# Minibinder edits against a bacterial DUF1330 domain-containing protein

Target sequence: MQVNSQIDESVQQLCVWYGDGHDDLSPKADQWRLILERPANQPITLINFFKFRSIAEYPQDNHQISENISGQDAFNQYASISISTMERVGGRFLLVGPYEGVFLGQDEDWDLVAIGSYPNLESFMGLHTDLDYRNAYCHRKAACEHQKVILCSS

Starting binder and first template: MSADDLSSEEDIRRFVLEFFRENFKRLLSRLGGDGSDDIAAVVFLFNIALRYFEQYAEENFSPAQRERLLEAANEILERRLEEARRRRQ

Predicted complex (target, then binder):
Amino acid sequence: MQVNSQIDESVQQLCVWYGDGHDDLSPKADQWRLILERPANQPITLINFFKFRSIAEYPQDNHQISENISGQDAFNQYASISISTMERVGGRFLLVGPYEGVFLGQDEDWDLVAIGSYPNLESFMGLHTDLDYRNAYCHRKAACEHQKVILCSS
Amino acid sequence: MSADDLSSEEDIRRFVLEFFRENFKRLLSRLGGDGSDDIAAVVFLFNIALRYFEQYAEENFSPAQRERLLEAANEILERRLEEARRRRQ
């Protein structure tokens, strides 16, 4: 089986788990492919910017989740799982802190910045294949009005 | 272990197992687990491990040695994946 065919299958599976990224709250197929095409032993660093909704927005009829929680509270539910999963897969946060504005450049409007680091592709995909993490991701989507996640070499 | 040390099938198999033990601990744990993870996640990580090993072998071994290493890796991981599938039925 050719490497490109395996990457296509991996991308399809990630889109099944996380969505097609049309809402900009999860990666698109090409964005997943960008990471999967890198050397698997290369470290991965992601710089995450989050803008929280005032009230979390869940997709519809899941009445088991409080419909009146803040975006921040929904994000905290996601974060409790992501922190523990990051530790298990060998990832670490280089920075987690409130956004305080632009030091240079055009103004932007964010609430939180988080920088995560993973030693290799297995660590990164260990996070994204983890069942608890996959189940918690809906809280991240519900919490965020906008997101930007930047891939860096490290 | 250098490429020159891989003279027998047993040496090749041991090298492959040590490589996965060093670099894919989470996959090996999931392949040996009780089936609490769904099989789609295990298959996903299996494919990542094979691609990484293929890239490593391409960079570090002759074409003949690379072919033997990839055959051994495929056999070892596929056998364990099949066992993981049975446990999850």

All structures and binding outcomes here were predicted computationally, and none was measured.

## 1. D38W

Asp38, in a binder loop, formed a salt bridge with the target's Arg134. With tryptophan there, predicted affinity was far lower, and the edit was dropped. The complex could not be modelled reliably, so the new contacts were unknown. Lost charge pairing and added bulk were both plausible causes.

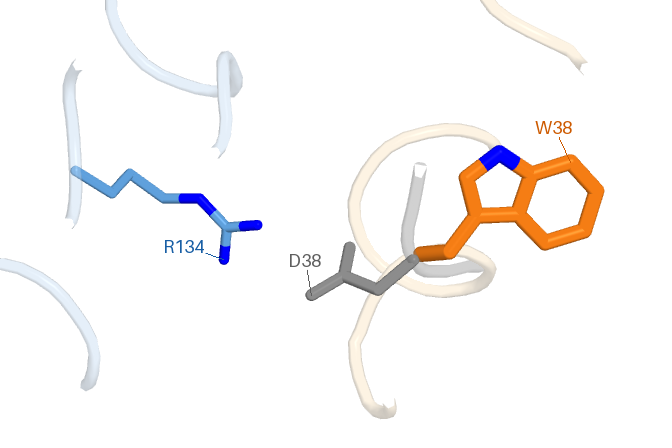
D38W beside the target's Arg134, with the old side chain in gray, the new one in orange and target residues in blue. Here and below, any dashes link polar atoms that lie close in one sampled model; the text follows the consensus of the predictions, so the two can differ.

## 2. R51I

Arg51, on the binder's helix 3, lay against the target's Val3 and Ile7 and hydrogen-bonded to the backbone of its Leu36. The mutant was a better predicted binder and became the template.

Ile51 rested on the target's Gln6 and Ile7, where a compact hydrophobic group probably fitted better than a long charged one. Binder residues Asn47, Ile48 and Leu50 gained contacts with Glu9, Met125 and Gln6 respectively, while Ala41 lost Thr129 and Leu45 lost Met125.

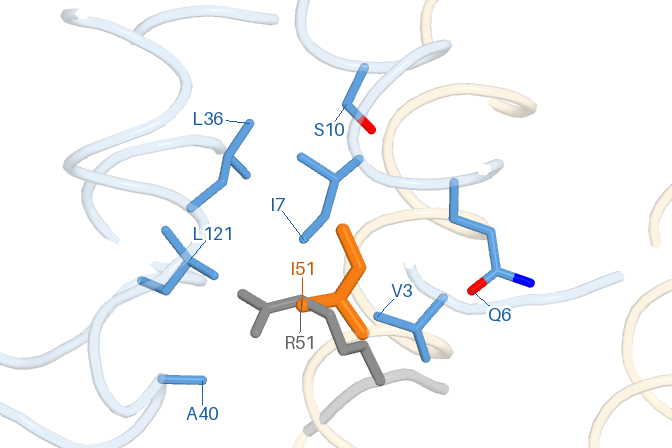
R51I among target residues including Val3, Gln6, Ile7 and Leu36.

## 3. L50F

The binder's Leu50, on helix 3, touched the target's Gln6. Predicted affinity was about the same with phenylalanine, so leucine stayed. The ring also reached the target's Gln2, but these polar neighbours apparently offered little reward for more hydrophobic surface.

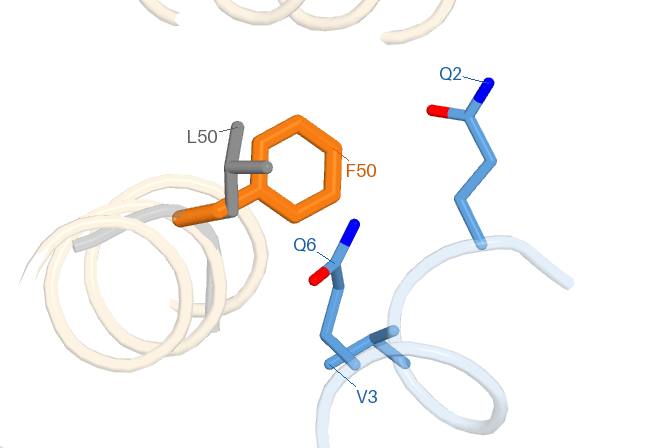
L50F with the target's Gln2, Val3 and Gln6.

## 4. F44L

Phe44, on binder helix 3, sat in a pocket lined by the target's Ser10, Gln13, Leu14, Trp17, Met125 and Thr129. Leucine gave higher predicted affinity, and this mutant took over as the template.

Leu44 kept all the same partners, and the binder's Asn47 gained a hydrogen bond to the target's Ser10. The smaller side chain may have let the helix settle more comfortably while still filling the pocket.

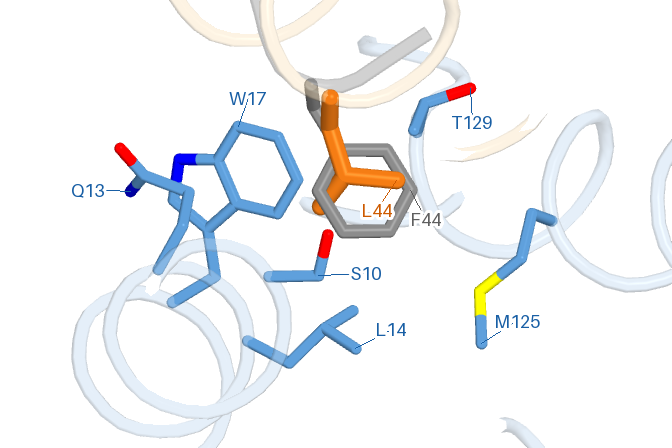
F44L amid the target's Ser10, Gln13, Leu14, Trp17, Met125 and Thr129.

## 5. A41F

Ala41, on binder helix 3, only grazed the target's Trp17, Thr129 and Arg134. The mutant was a much poorer predicted binder and was discarded. No dependable binding arrangement emerged; most likely the space that held a methyl group could not take a ring.

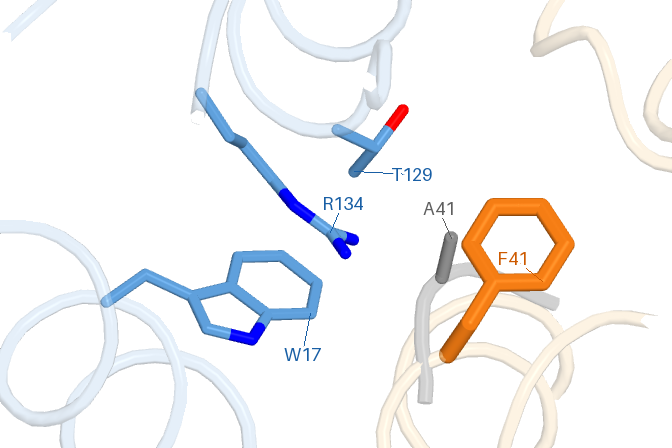
A41F near the target's Trp17, Thr129 and Arg134.

## 6. L31A + N47R

Leu31, on binder helix 2, had no consistent target partner. Asn47, on helix 3, touched the target's Gln6 and hydrogen-bonded to its Glu9 and Ser10. Together the edits raised predicted affinity, and both entered the template.

Arg47 hydrogen-bonded to Gln6 and lay along Gln6 and Glu9, while the binder's Ala41 regained the target's Thr129. Ala31 made no lasting contact. A long, positive side chain plausibly suited the polar patch around acidic Glu9, but neither edit was tested alone.

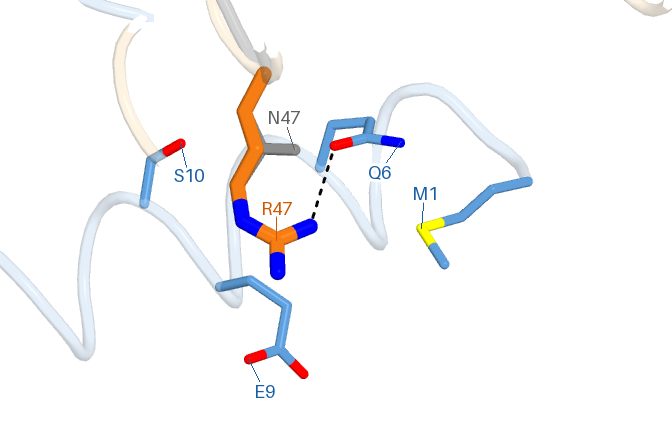
N47R with the target's Met1, Gln6, Glu9 and Ser10.

## 7. R30L

In the template, Arg30 on binder helix 2 hydrogen-bonded to the target's Thr129 and to the backbone of its Gly126. Predicted affinity was lower with leucine, and arginine was retained.

Leu30 found no regular partner, and the binder's Leu44 lost the target's Met125. Leucine's side chain cannot donate hydrogen bonds, which probably cost this helix an anchor.

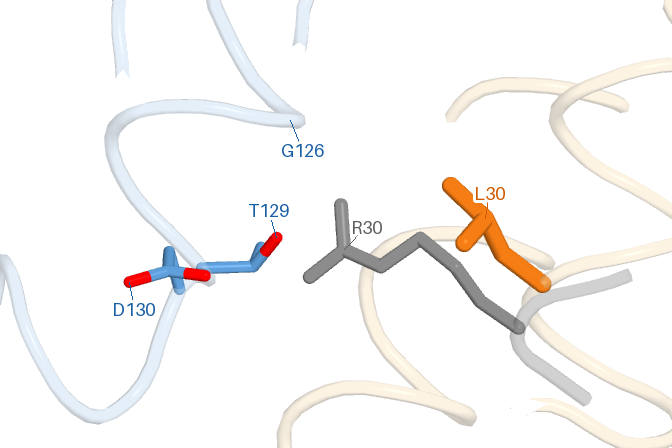
R30L near the target's Gly126, Thr129 and Asp130.

## 8. R30L + L81K

The binder's Arg30, hydrogen-bonded to the target's Gly126 and Thr129, was changed along with Leu81, which sat on helix 4 without lasting target contact. This was a far poorer predicted binder than the template, and it was not kept.

Leu30 shifted onto the target's Val89 and Glu122, with a backbone hydrogen bond to Arg88. Binder residues Leu27, Ala41 and Leu44 lost their links to Glu122, Thr129 and Met125 respectively. Lys81 stayed off the target, so the drop beyond R30L alone may have reflected a charge disturbing the binder's own packing.

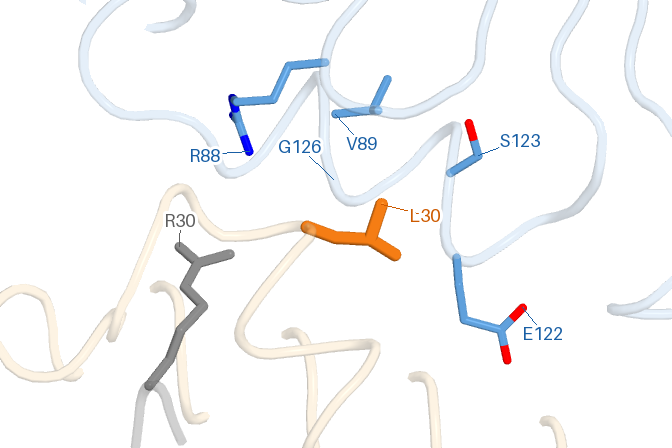
R30L with the target's Arg88, Val89, Glu122 and Gly126, the old binder overlaid on the new pose.

## 9. R30L + A40D

Here the same Arg30 edit accompanied one at the binder's Ala40, which brushed the target's Gln13 and Trp17 from helix 3. Predicted affinity was lower, and the template stood.

Asp40 remained just as peripheral, and Leu30 had no stable partner. The binder's Arg26 gained a salt bridge to the target's Glu122, but Leu27 lost its backbone bond there and Tyr52 lost the target's Asn41. Removing Arg30's hydrogen bonds could have explained the result by itself.

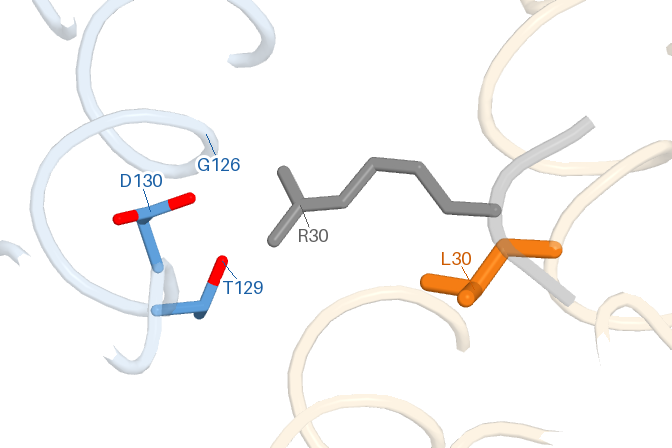
R30L beside the target's Gly126, Thr129 and Asp130.

## 10. G35V

Gly35 lay in the binder loop between helices 2 and 3, with no persistent target contact. Valine made for a much poorer predicted binder and was rejected.

Val35 did not engage the target either, yet the binder's Arg30 lost both hydrogen bonds and Leu27 lost its bond to the target's Glu122, although Arg26 gained a salt bridge there. Glycine allows backbone angles that valine resists, so the loop may have changed shape and displaced helix 2.

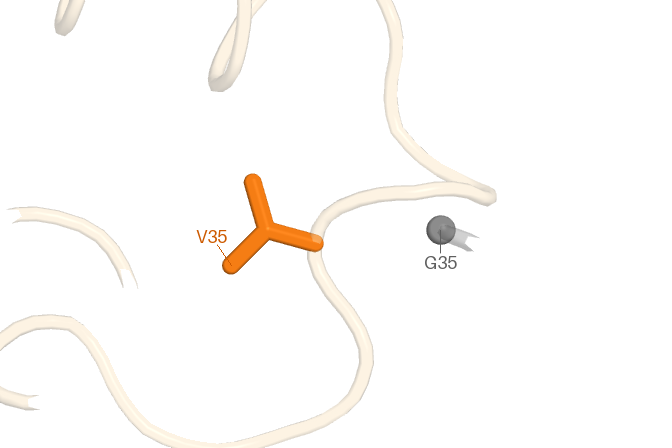
G35V, with the old binder overlaid on the new pose and no target residue near enough to draw.

## 11. R30L + L50F

The binder's Arg30 bonded to the target's Gly126 and Thr129, while Leu50 by now only skimmed its Gln6. The double mutant had lower predicted affinity and was set aside.

Phe50 touched the target's Val3 and Gln6, Leu30 moved against Val89 and Glu122, and the binder's Leu27 lost its bond to Glu122. The new packing apparently could not replace the hydrogen bonds.

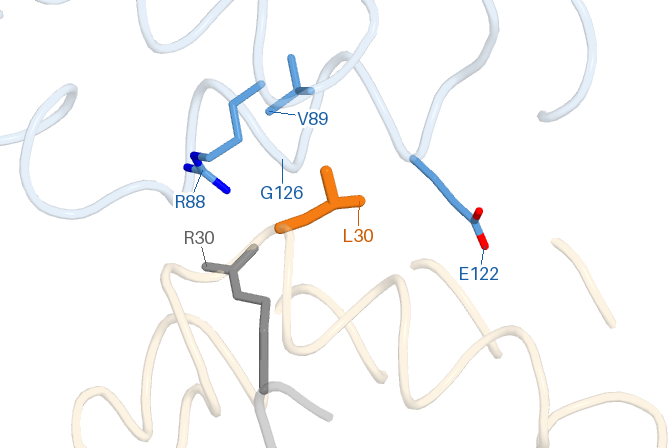
R30L with the target's Arg88, Val89, Glu122 and Gly126, the old binder superimposed on the new pose.

## 12. D38Y + E54H

The binder's Asp38 paired with the target's Arg134, and Glu54 on helix 3 leaned on its Val3. Predicted affinity was far lower, so neither edit was adopted.

His54 still touched Val3, but Tyr38 had no lasting partner. The binder's Leu27 traded its backbone bond for packing on the target's Glu122 and Gly126, and Arg30 lost its hydrogen bonds and approached the target's like-charged Arg88. Given D38W, position 38 was the likelier cause.

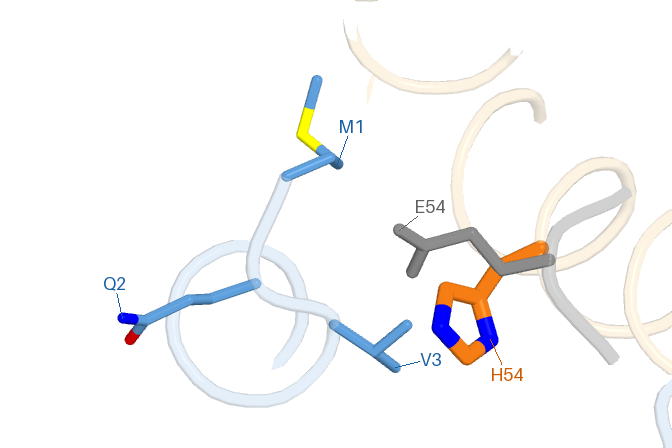
E54H near the target's Met1, Gln2 and Val3.

## 13. G33P

Gly33, in the binder loop after helix 2, made no regular target contact. Proline left predicted affinity essentially unchanged and was not carried forward. Pro33 also stayed clear of the target, and the binder's Leu45 lost the target's Met125. This loop position seemed to tolerate a restricted backbone.

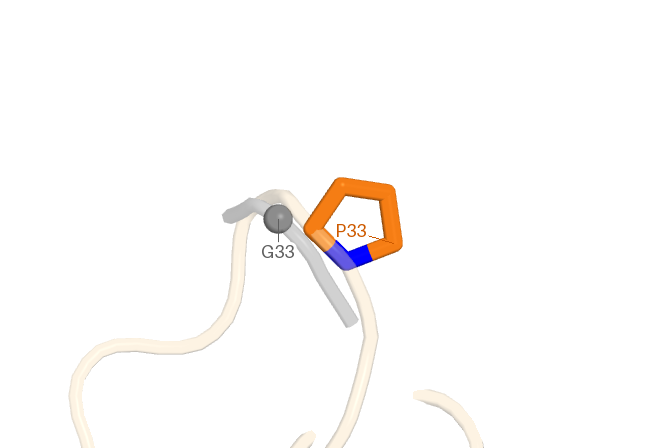
G33P, with no target residue within drawing range.

## 14. Q55N + N74E

Gln55, on binder helix 3, hydrogen-bonded to the backbone of the target's Arg38 and Ala40 and rested on its Pro39. Asn74, on helix 4, was in faint contact with the target's Met1. The pair gave a poorer predicted binder and was dropped.

Glu74 settled against Met1, but Asn55 lost hold of the target loop. Being one carbon shorter, it probably could not reach, although the edits were not tested separately.

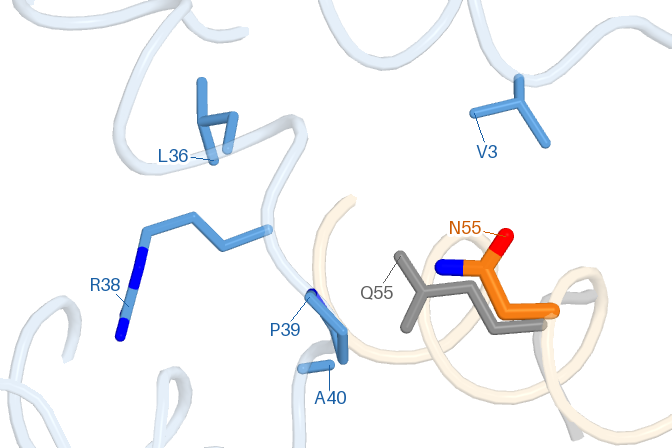
Q55N beside target residues including Arg38, Pro39 and Ala40.

## 15. D37V + L45V

The binder's Asp37, in a loop, lightly touched the target's Thr129, and Leu45 on helix 3 covered its Met125 and Thr129. Predicted affinity was much lower, leaving the template in place.

Val37 made no consistent contact, and Val45 only just reached Thr129. The binder's Arg30 lost its hydrogen bonds and Ala41 lost Thr129, though Leu27 gained packing on the target's Glu122. Either a reshaped loop or the shorter side chain at 45 could have loosened this region.

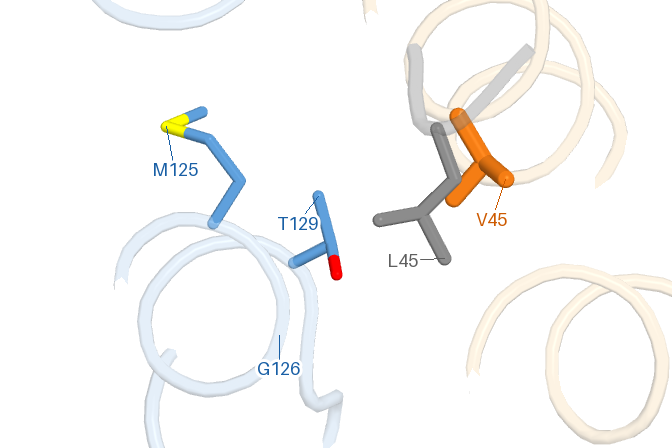
L45V with the target's Met125, Gly126 and Thr129.

## 16. R30D + E54Q

The binder's Arg30 bonded to the target's Gly126 and Thr129, and Glu54 touched its Val3. This mutant, a poorer predicted binder, was not retained.

Gln54 kept Val3, whereas Asp30 found no partner and the binder's Leu27 lost its bond to the target's Glu122. Like leucine, aspartate lacked arginine's reach and hydrogen-bond donors, the probable reason for the decline.

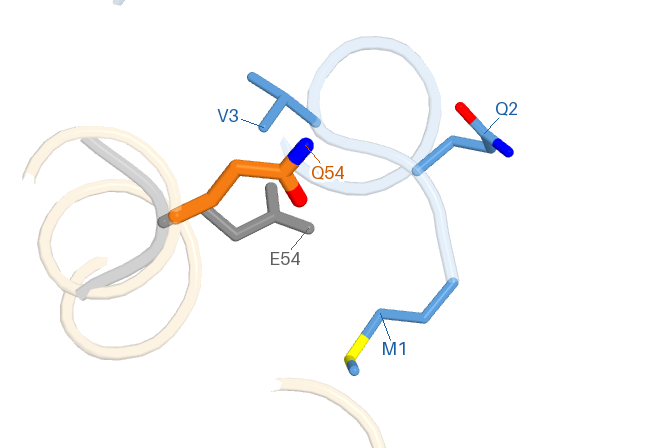
E54Q with the target's Met1, Gln2 and Val3.

## 17. L50F

This edit returned on the updated template, where the binder's Leu50 was in marginal contact with the target's Gln6. Predicted affinity again held about level, and leucine remained. Phe50 lay more fully against Gln6, suggesting once more that extra packing at this edge mattered little.

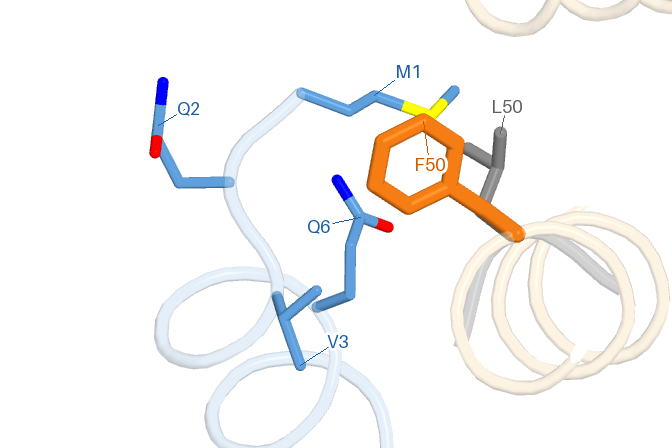
L50F near the target's Met1, Gln2, Val3 and Gln6.

## 18. L45F + E54Q

On binder helix 3, Leu45 contacted the target's Met125 and Thr129, and Glu54 its Val3. The combination lowered predicted affinity and was discarded.

Gln54 still touched Val3, but Phe45 kept only Thr129. The binder's Ala41 lost Thr129 and Leu44 lost Met125. Position 45 may have needed leucine's shape, as neither valine nor phenylalanine held Met125, though each came with a second edit.

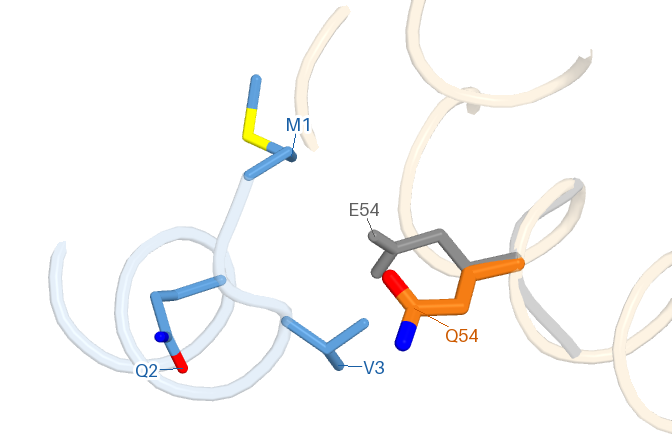
E54Q beside the target's Met1, Gln2 and Val3.

## The final template and what the target wants

The best design was mutant 6, carrying L31A + F44L + N47R + R51I. Its predicted affinity was far higher than that of the starting binder, and its interface was modelled with confidence.

Final sequence: MSADDLSSEEDIRRFVLEFFRENFKRLLSRAGGDGSDDIAAVVLLFRIALIYFEQYAEENFSPAQRERLLEAANEILERRLEEARRRRQ

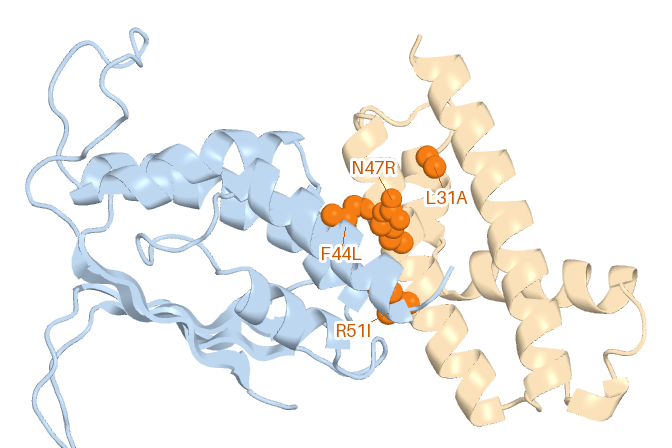
The final complex, with the target in pale blue, the binder in pale orange and side chains that differ from the start as orange spheres.

The predictions favored medium-sized aliphatic side chains along binder helix 3: Leu44 in the pocket by the target's Leu14 and Trp17, Leu45 and Ile48 over its Met125, and Ile51 against its Ile7. Position 41 appeared to need a small residue, while position 50 accepted leucine or phenylalanine.

Around that core, they favored polar groups matched in reach and charge: Arg30 for the target's Gly126 and Thr129, Asp38 for Arg134, Gln55 for the backbone of Arg38 and Ala40, and Arg47, introduced alongside Ala31, for Gln6 and Glu9.

They argued against aromatic rings at binder positions 38 and 41, leucine or aspartate at 30 and, less certainly, resizing Leu45 or shortening Gln55. Even away from the target, they favored keeping Gly35 and probably Leu81, which may have held the binder in its binding shape.